Designing a minibinder for a pyrin domain-containing protein

The target is a pyrin domain-containing protein from Protacanthopterygii, possibly just one domain of it.

Target sequence: MGISSDELLAILDELGAAEVKRFQWYLNKGVLEGFPSIPKGRLEDKDRTDIVDTMVQAYNLDGAVTITVEILKKMNQNSLAGKLQENL

Starting binder sequence: DSYYSLLIYYYNKGPDGPRIFYNTYLNSLSLYDDSEDSLRLVGRPIRFLQRFYRRLSRLPSSRRVRRFKRAALRALVVYRRRYRRIRRRLAQ

The predicted pose of the binder on its target:
């Protein structure tokens, strides 16, 4: 199952600007206990590419996908979440 | 609930699960600065890891469970150290 950083970025590109801000908010707040949250300083004024890179740095690619699925579910973006879950 | 899900996630990584678990915590430390936000975020893993260690201690002992326990303790050491450092710098 070959989820790449490019595929993760493609998912984030489906989100509008307000939705990306909400996604960043969840990364800072935390959605899975036991996965360390990302500080605001790493998220503020960052584009979607930077967000992907930061998640991969924190969680590795596999963990970044897991976190993204959970955040998308919290955002009621269930179609996008399902797209990623099919590749897990 | 969340402890069980986390254990299953890392257990499914195979024998390297405990190492991957520890490395996630270690890698995340590189993201923190000397801000109030970072202090708050470092504090959460400390409380979580303490509870996780206690939950692991209730499981039948096995090599993998013991490795998860050691990984949790190692993560606690580095997170407590970082927490104290950030707190000191914010007080300055």
């Amino acid at each position: 199952m070959g989820i790449s950083s490019d595929e993760l970025l493609a998912i984030l590109d489906e989100l509008g600007a307000a939705e990306v801000k909400r996604f960043q908010w969840y990364l800072n707040k935390g959605v899975l206990e036991g996965f360390p949250s990302i500080p605001k300083g790493r998220l503020e004024d960052k584009d979607r590419t930077d967000i992907v890179d930061t998640m991969v740095q924190a969680y590795n690619l596999d963990g970044a996908v897991t976190i993204t699925v959970e955040i998308l579910k919290k955002m009621n973006q269930n179609s996008l979440a399902g797209k990623l879950q099919e590749n897990l | 609930d969340s402890y069980y899900s986390l254990l299953i996630y890392y257990y499914n990584k195979g024998p390297d699960g405990p190492r991957i678990f520890y490395n996630t915590y270690l890698n995340s430390l590189s993201l923190y600065d000397d801000s109030e936000d970072s202090l708050r975020l470092v504090g959460r893993p400390i409380r979580f890891l303490q509870r996780f260690y206690r939950r692991l201690s209730r499981l039948p002992s096995s090599r993998r469970v013991r490795r998860f326990k050691r990984a949790a303790l190692r993560a606690l050491v580095v997170y407590r150290r970082r927490y104290r450092r950030i707190r000191r710098r914010l007080a300055q």

All structures and effects on binding described here are computational predictions, not laboratory measurements.

1. What happens when the binder takes Tyr32Trp in a loop and Leu41Val in helix 3? Result: The pair is predicted to diminish binding greatly. Originally, both residues touch target Pro39, with Tyr32 hydrogen-bonding to the target's Ser37 backbone and Leu41 resting against its Ser37 and Ile38. The variant cannot be placed reliably, so its contacts are unknown. The starting sequence remains the working design.

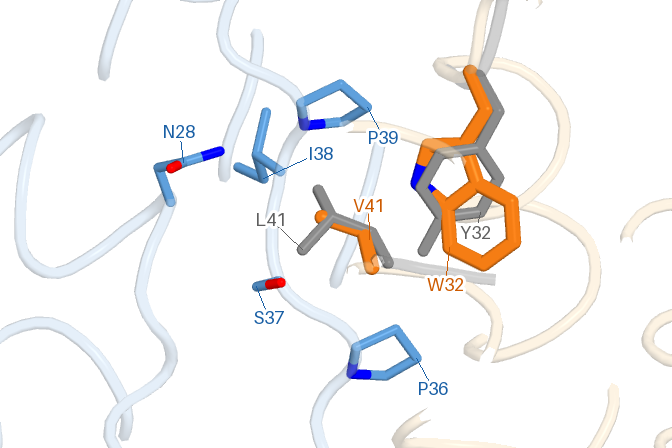
Leu41Val and Tyr32Trp beside target Asn28 and Pro36 to Pro39, with old side chains gray, new ones orange and target residues blue. Throughout, dashed lines are the polar contacts of just the one model drawn; the discussion ignores those that don't recur across predictions.

2. How does helix 2 respond to Tyr25Ile and Leu31Lys? Result: The predicted effect is strongly negative. Binder Tyr25 hydrogen-bonds to the target's Gly34 backbone, while Leu31 nestles among target Ile38, Pro39, Arg42, Thr54, Gln57 and Ala58. No dependable complex emerges for the variant, but isoleucine lacks tyrosine's hydroxyl, and lysine may be unwelcome in a partly nonpolar site beside an arginine.

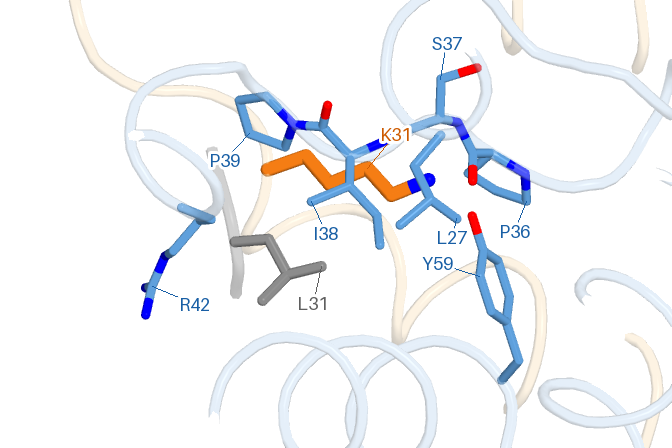
Leu31Lys overlaid on the working design's pose, near target Ile38, Pro39 and Arg42.

3. What about Leu31Trp, with Ser38Leu in helix 3? Result: These mutations are predicted to diminish binding sharply, and the binder's position becomes uncertain. Tryptophan may be too bulky for the leucine's site. However, binder Ser38, which only grazes target Pro39, also grows, so either change could be responsible.

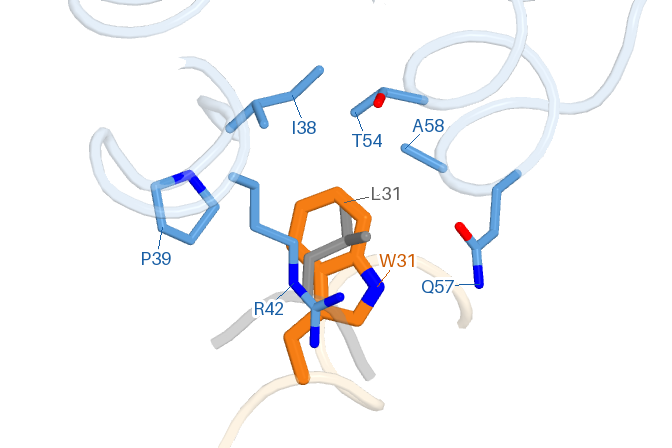
Leu31Trp among target Ile38, Pro39, Arg42, Thr54, Gln57 and Ala58.

4. What does removing a charge from helix 1 with Lys13Leu do? Result: Predicted binding is essentially unchanged, and the mutation is not kept. The lysine's salt bridge to target Asp62 gives way to a faint contact, while binder Asn27 gains contact with target Ala58. The bridge seems dispensable, or its loss is offset.

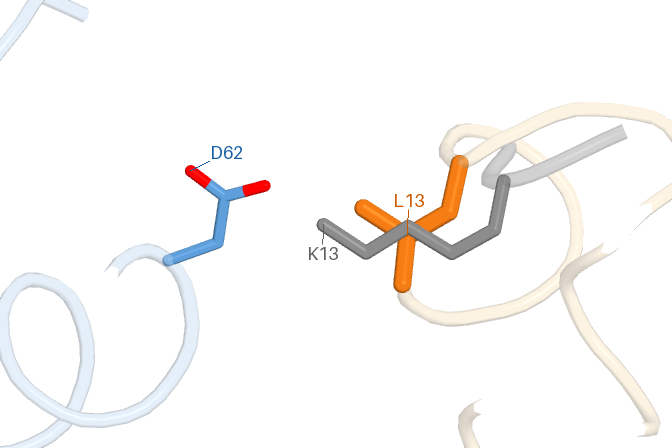
Lys13Leu beside target Asp62.

5. How does Ser2Pro, at the start of helix 1, fare? Result: It is predicted to boost binding and joins the working design. The serine's hydrogen bond to target Glu33 is replaced by proline packing against the same residue. Proline is often comfortable in a helix's first turn, and its rigid ring may steady this contact.

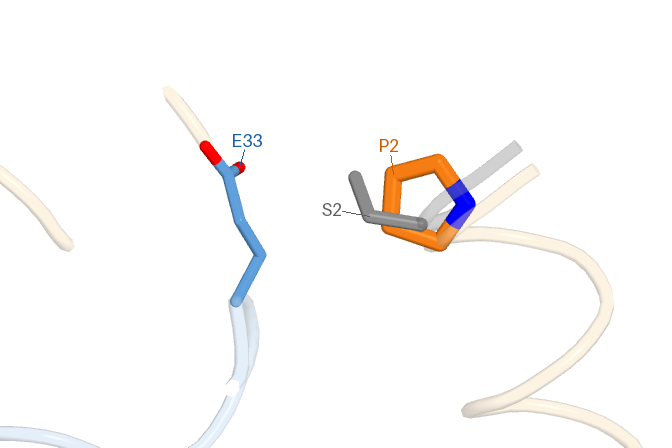
Ser2Pro beside target Glu33.

6. What follows from Tyr9Trp and Lys13Gly, both in helix 1? Result: The predicted effect is negative. Trp9 still meets target Phe35, but loses the tyrosine's contact with target Thr66 and its hydrogen bond to the target's Gly63 backbone. Gly13 gives up the salt bridge. Since leucine is tolerated at position 13, the cost more plausibly comes from the larger ring or from glycine loosening the helix.

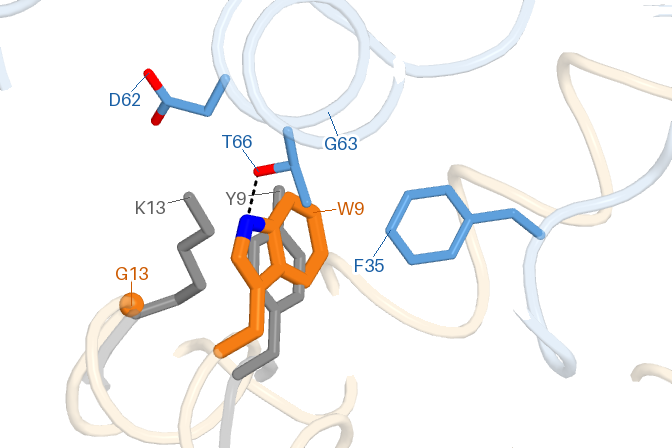
Tyr9Trp and Lys13Gly with target Phe35, Asp62, Gly63 and Thr66.

7. What if Thr24Ser in helix 2 accompanies Arg44Ile in helix 3? Result: Binding is predicted to diminish greatly. In the working design, Thr24 leans on target Tyr59, and Arg44 hydrogen-bonds to the target's Ser37 and Lys29 backbone. Serine removes a methyl group and isoleucine's side chain cannot donate hydrogen bonds. Either loss could matter, but there is no trustworthy new arrangement to inspect.

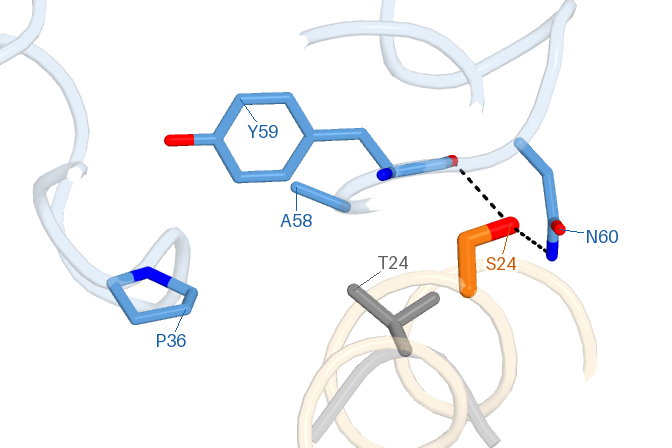
Thr24Ser near target Pro36, Ala58, Tyr59 and Asn60.

8. How do Asn27Ser in helix 2 and Asp37Trp in helix 3 compare with the working design? Result: Their predicted effect is strongly negative, with no reliable placement on the target. Beforehand, Asn27 touches target Ala58, and Asp37 hydrogen-bonds to the target's Asn28 and Lys40 backbone. A large indole probably cannot reproduce those polar contacts, although Asn27Ser may contribute too.

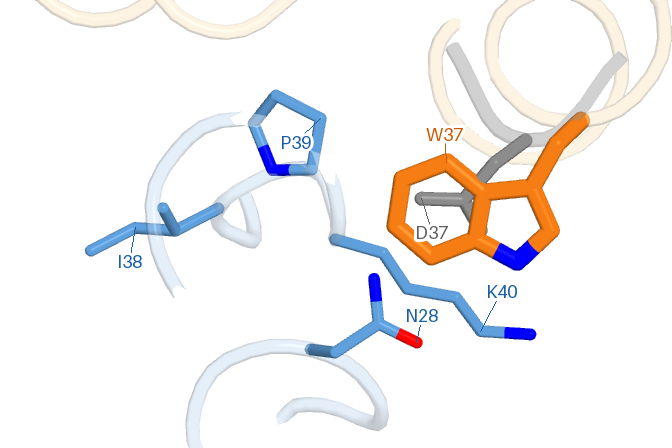
Asp37Trp overlaid on the working design's pose, near target Asn28, Ile38, Pro39 and Lys40.

9. And Asp37Glu on its own? Result: The predicted effect is neutral, so aspartate stays. Glutamate preserves the hydrogen bonds to the target's Asn28 and Lys40 backbone and also reaches its Pro39, while contacts shift around binder helix 1. The site appears to accept extra length when the carboxylate remains.

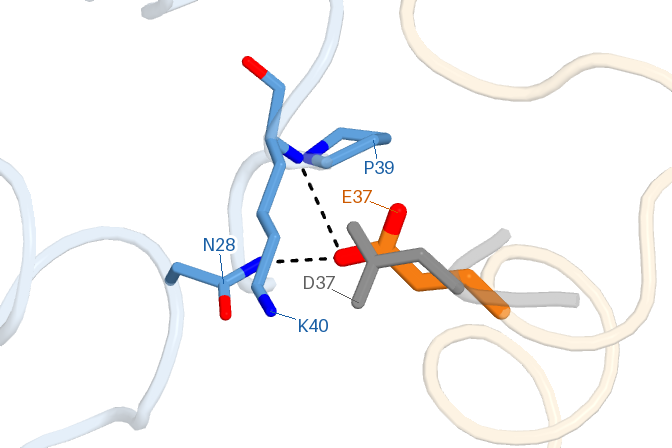
Asp37Glu with target Asn28, Pro39 and Lys40.

10. What comes of Pro45Asn in helix 3 and Leu73Arg in helix 4? Result: Together they are predicted to boost binding, and both are carried forward. Position 45 lies against target Pro36 before and after, and position 73 has no lasting target contact, so the contacts do not explain the gain. Removing a proline from within a helix may help the binder's fold.

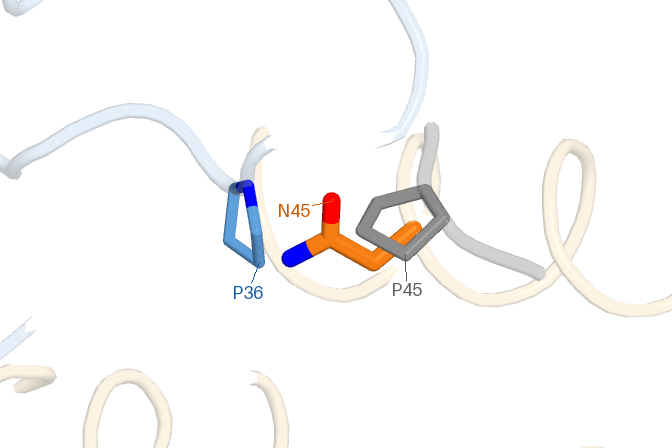
Pro45Asn beside target Pro36.

11. Where do Pro2His and the helix 2 mutation Ser28Gln lead? Result: The predicted effect is large and negative. His2 only brushes target Leu32 and Glu33, giving up the proline's packing. Gln28 keeps contact with target Pro36 and extends to target Ala58, but binder Asn27 leaves that alanine and binder Tyr32 loses its hydrogen bond to target Ser37. The longer glutamine may crowd this surface, though its role is not isolated.

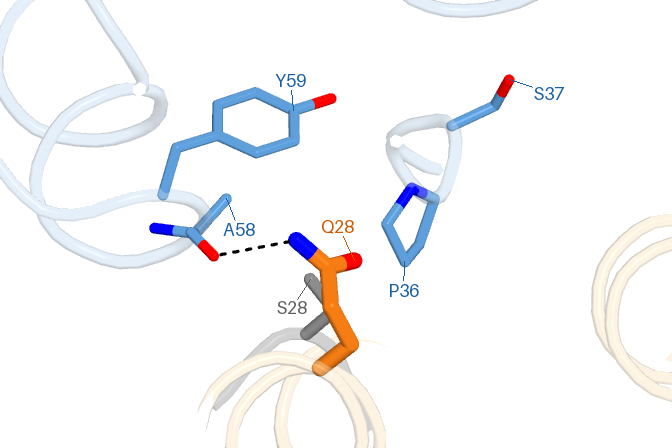
Ser28Gln near target Pro36, Ser37, Ala58 and Tyr59.

12. What is the effect of Leu6Phe in helix 1 with Leu41Ser? Result: This design is predicted to diminish binding severely. Phe6 loses the leucine's hold on target Gly34 and Phe35. Ser41 adds hydrogen bonds to target Asn28 and Ser37, yet binder Leu31 no longer packs against target Pro39 and Arg42. The new polar bonds apparently fail to make up for the lost packing.

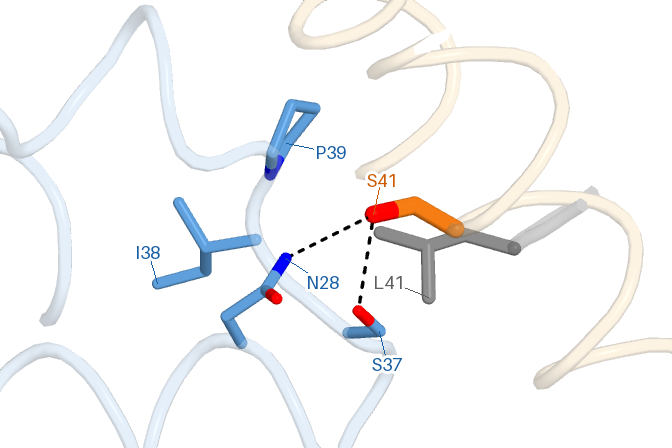
Leu41Ser with target Asn28, Ser37, Ile38 and Pro39.

13. Does Arg82Leu in helix 4 change anything? Result: It is predicted to diminish binding. Neither side chain steadily touches the target, but binder Leu31 loses its backbone hydrogen bond to target Arg42 and its contact with target Gln57, and binder Asn27 parts from target Ala58. The effect is presumably indirect, perhaps through the binder's fold.

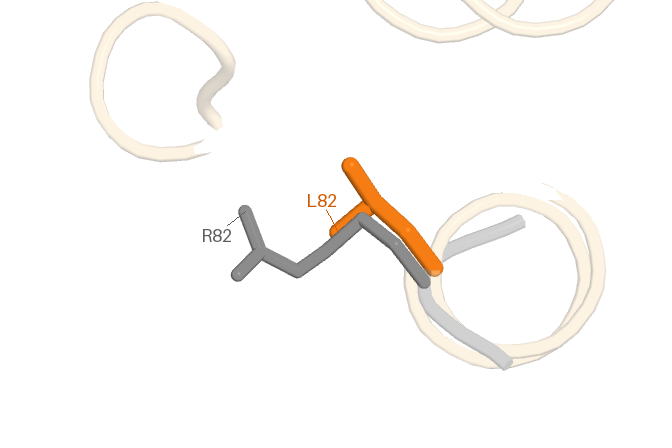
Arg82Leu, with no target residue near enough to be drawn.

14. How does the smaller side chain of Leu31Val perform? Result: Its predicted effect is negative. Valine still touches target Pro39, Arg42, Gln57 and Ala58, but the backbone hydrogen bond to that arginine disappears. Nearby, target Ala58 trades its contact with binder Asn27 for a hydrogen bond with binder Ser28. Valine branches close to the backbone and may seat helix 2 differently, suggesting that nonpolar character alone is not enough.

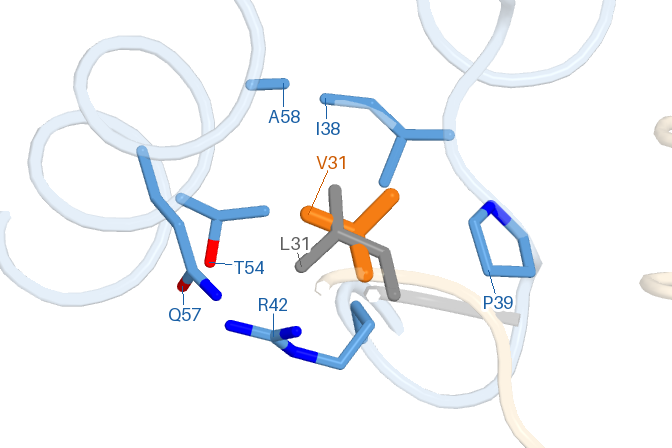
Leu31Val among target Ile38, Pro39, Arg42, Thr54, Gln57 and Ala58.

15. What do Ile20Gln in helix 2 and Asn45Thr bring? Result: The predicted effect is positive, and both enter the working design. Position 20 loses a marginal contact with target Asn60, and Thr45 only skims target Pro36, where asparagine packed. These lighter contacts do not account for the gain, and neither mutation can be credited alone.

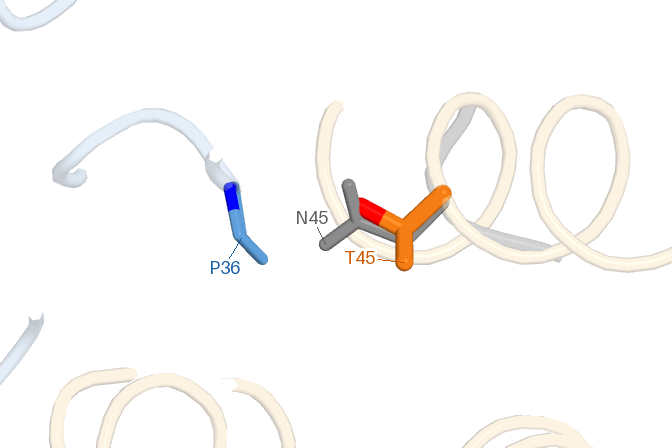
Asn45Thr beside target Pro36.

16. What happens with Asp37Leu plus Tyr79Ser in helix 4? Result: The pair is predicted to diminish binding greatly, leaving the arrangement of the complex uncertain. Leucine's side chain cannot form the aspartate's hydrogen bonds to target Asn28 and Lys40, a plausible cause given that glutamate is tolerated. Tyr79 scarcely reaches target Pro36, but losing its ring could unsettle the binder itself.

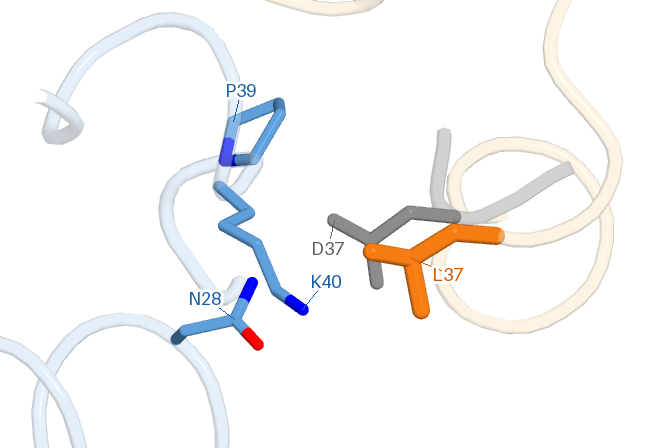
Asp37Leu with target Asn28, Pro39 and Lys40.

17. How does Leu6Phe behave alongside Lys13Arg? Result: The predicted effect is negative. Here Phe6 retains contact with target Gly34 and Phe35, while Arg13 approaches target Asp62 without forming a salt bridge. Because Lys13Leu loses that bridge at no apparent cost, suspicion falls on the fit of phenylalanine, though arginine may share the blame.

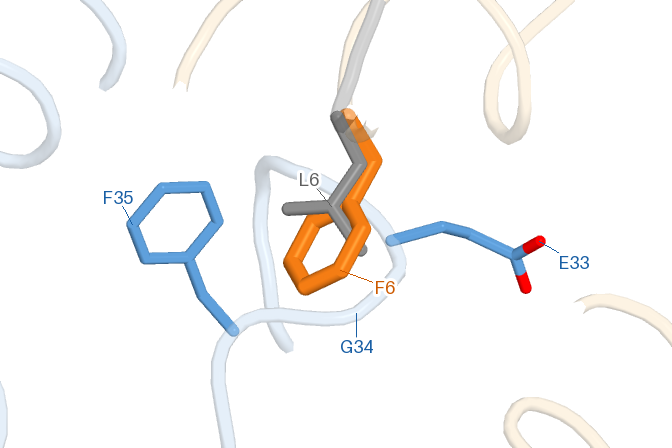
Leu6Phe near target Glu33, Gly34 and Phe35.

The best design overall is design 15, which carries Ser2Pro, Ile20Gln, Pro45Thr and Leu73Arg relative to the start. Together these mutations are predicted to boost binding greatly, and the interface is modelled with confidence.

Final binder sequence: DPYYSLLIYYYNKGPDGPRQFYNTYLNSLSLYDDSEDSLRLVGRTIRFLQRFYRRLSRLPSSRRVRRFKRAARRALVVYRRRYRRIRRRLAQ

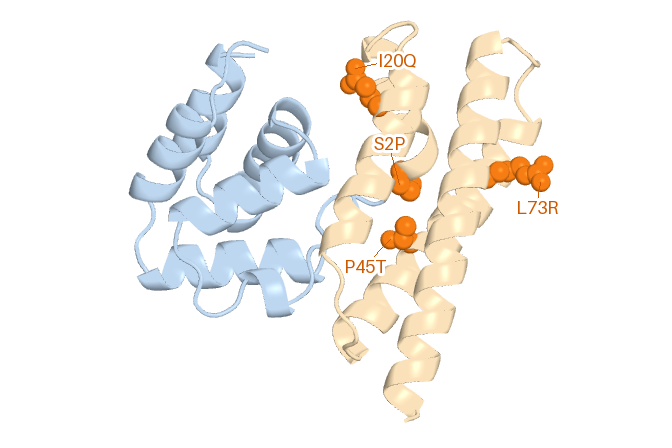
The whole final complex, with the target pale blue, the binder pale orange and side chains that differ from the start as orange spheres.

The predictions favor a binder that covers the target's loop from Glu33 to Pro39 with nonpolar and aromatic side chains, here Pro2, Leu6, Tyr9, Tyr25, Tyr32, Leu41 and Phe48. The tyrosines also hydrogen-bond to the target's backbone. At binder position 31, leucine best suits the site formed by target Pro39, Arg42, Thr54, Gln57 and Ala58. Small polar residues at binder positions 24, 27, 28 and 30 line the target's Gln57 to Tyr59. Helix 3 supplies hydrogen bonds through an aspartate or glutamate at position 37 and an arginine at 44, whereas the salt bridge from binder Lys13 appears optional.

The predictions disfavor valine at binder position 31 and leucine at 82. Less certainly, since they come from paired mutations, they also argue against charge or bulk at 31, hydrophobic residues at 37 or 44, larger side chains at 6, 9 or 28, and smaller ones at 41. Every predicted gain leaves the central contact residues in place and changes only the edge of the interface or positions beyond it.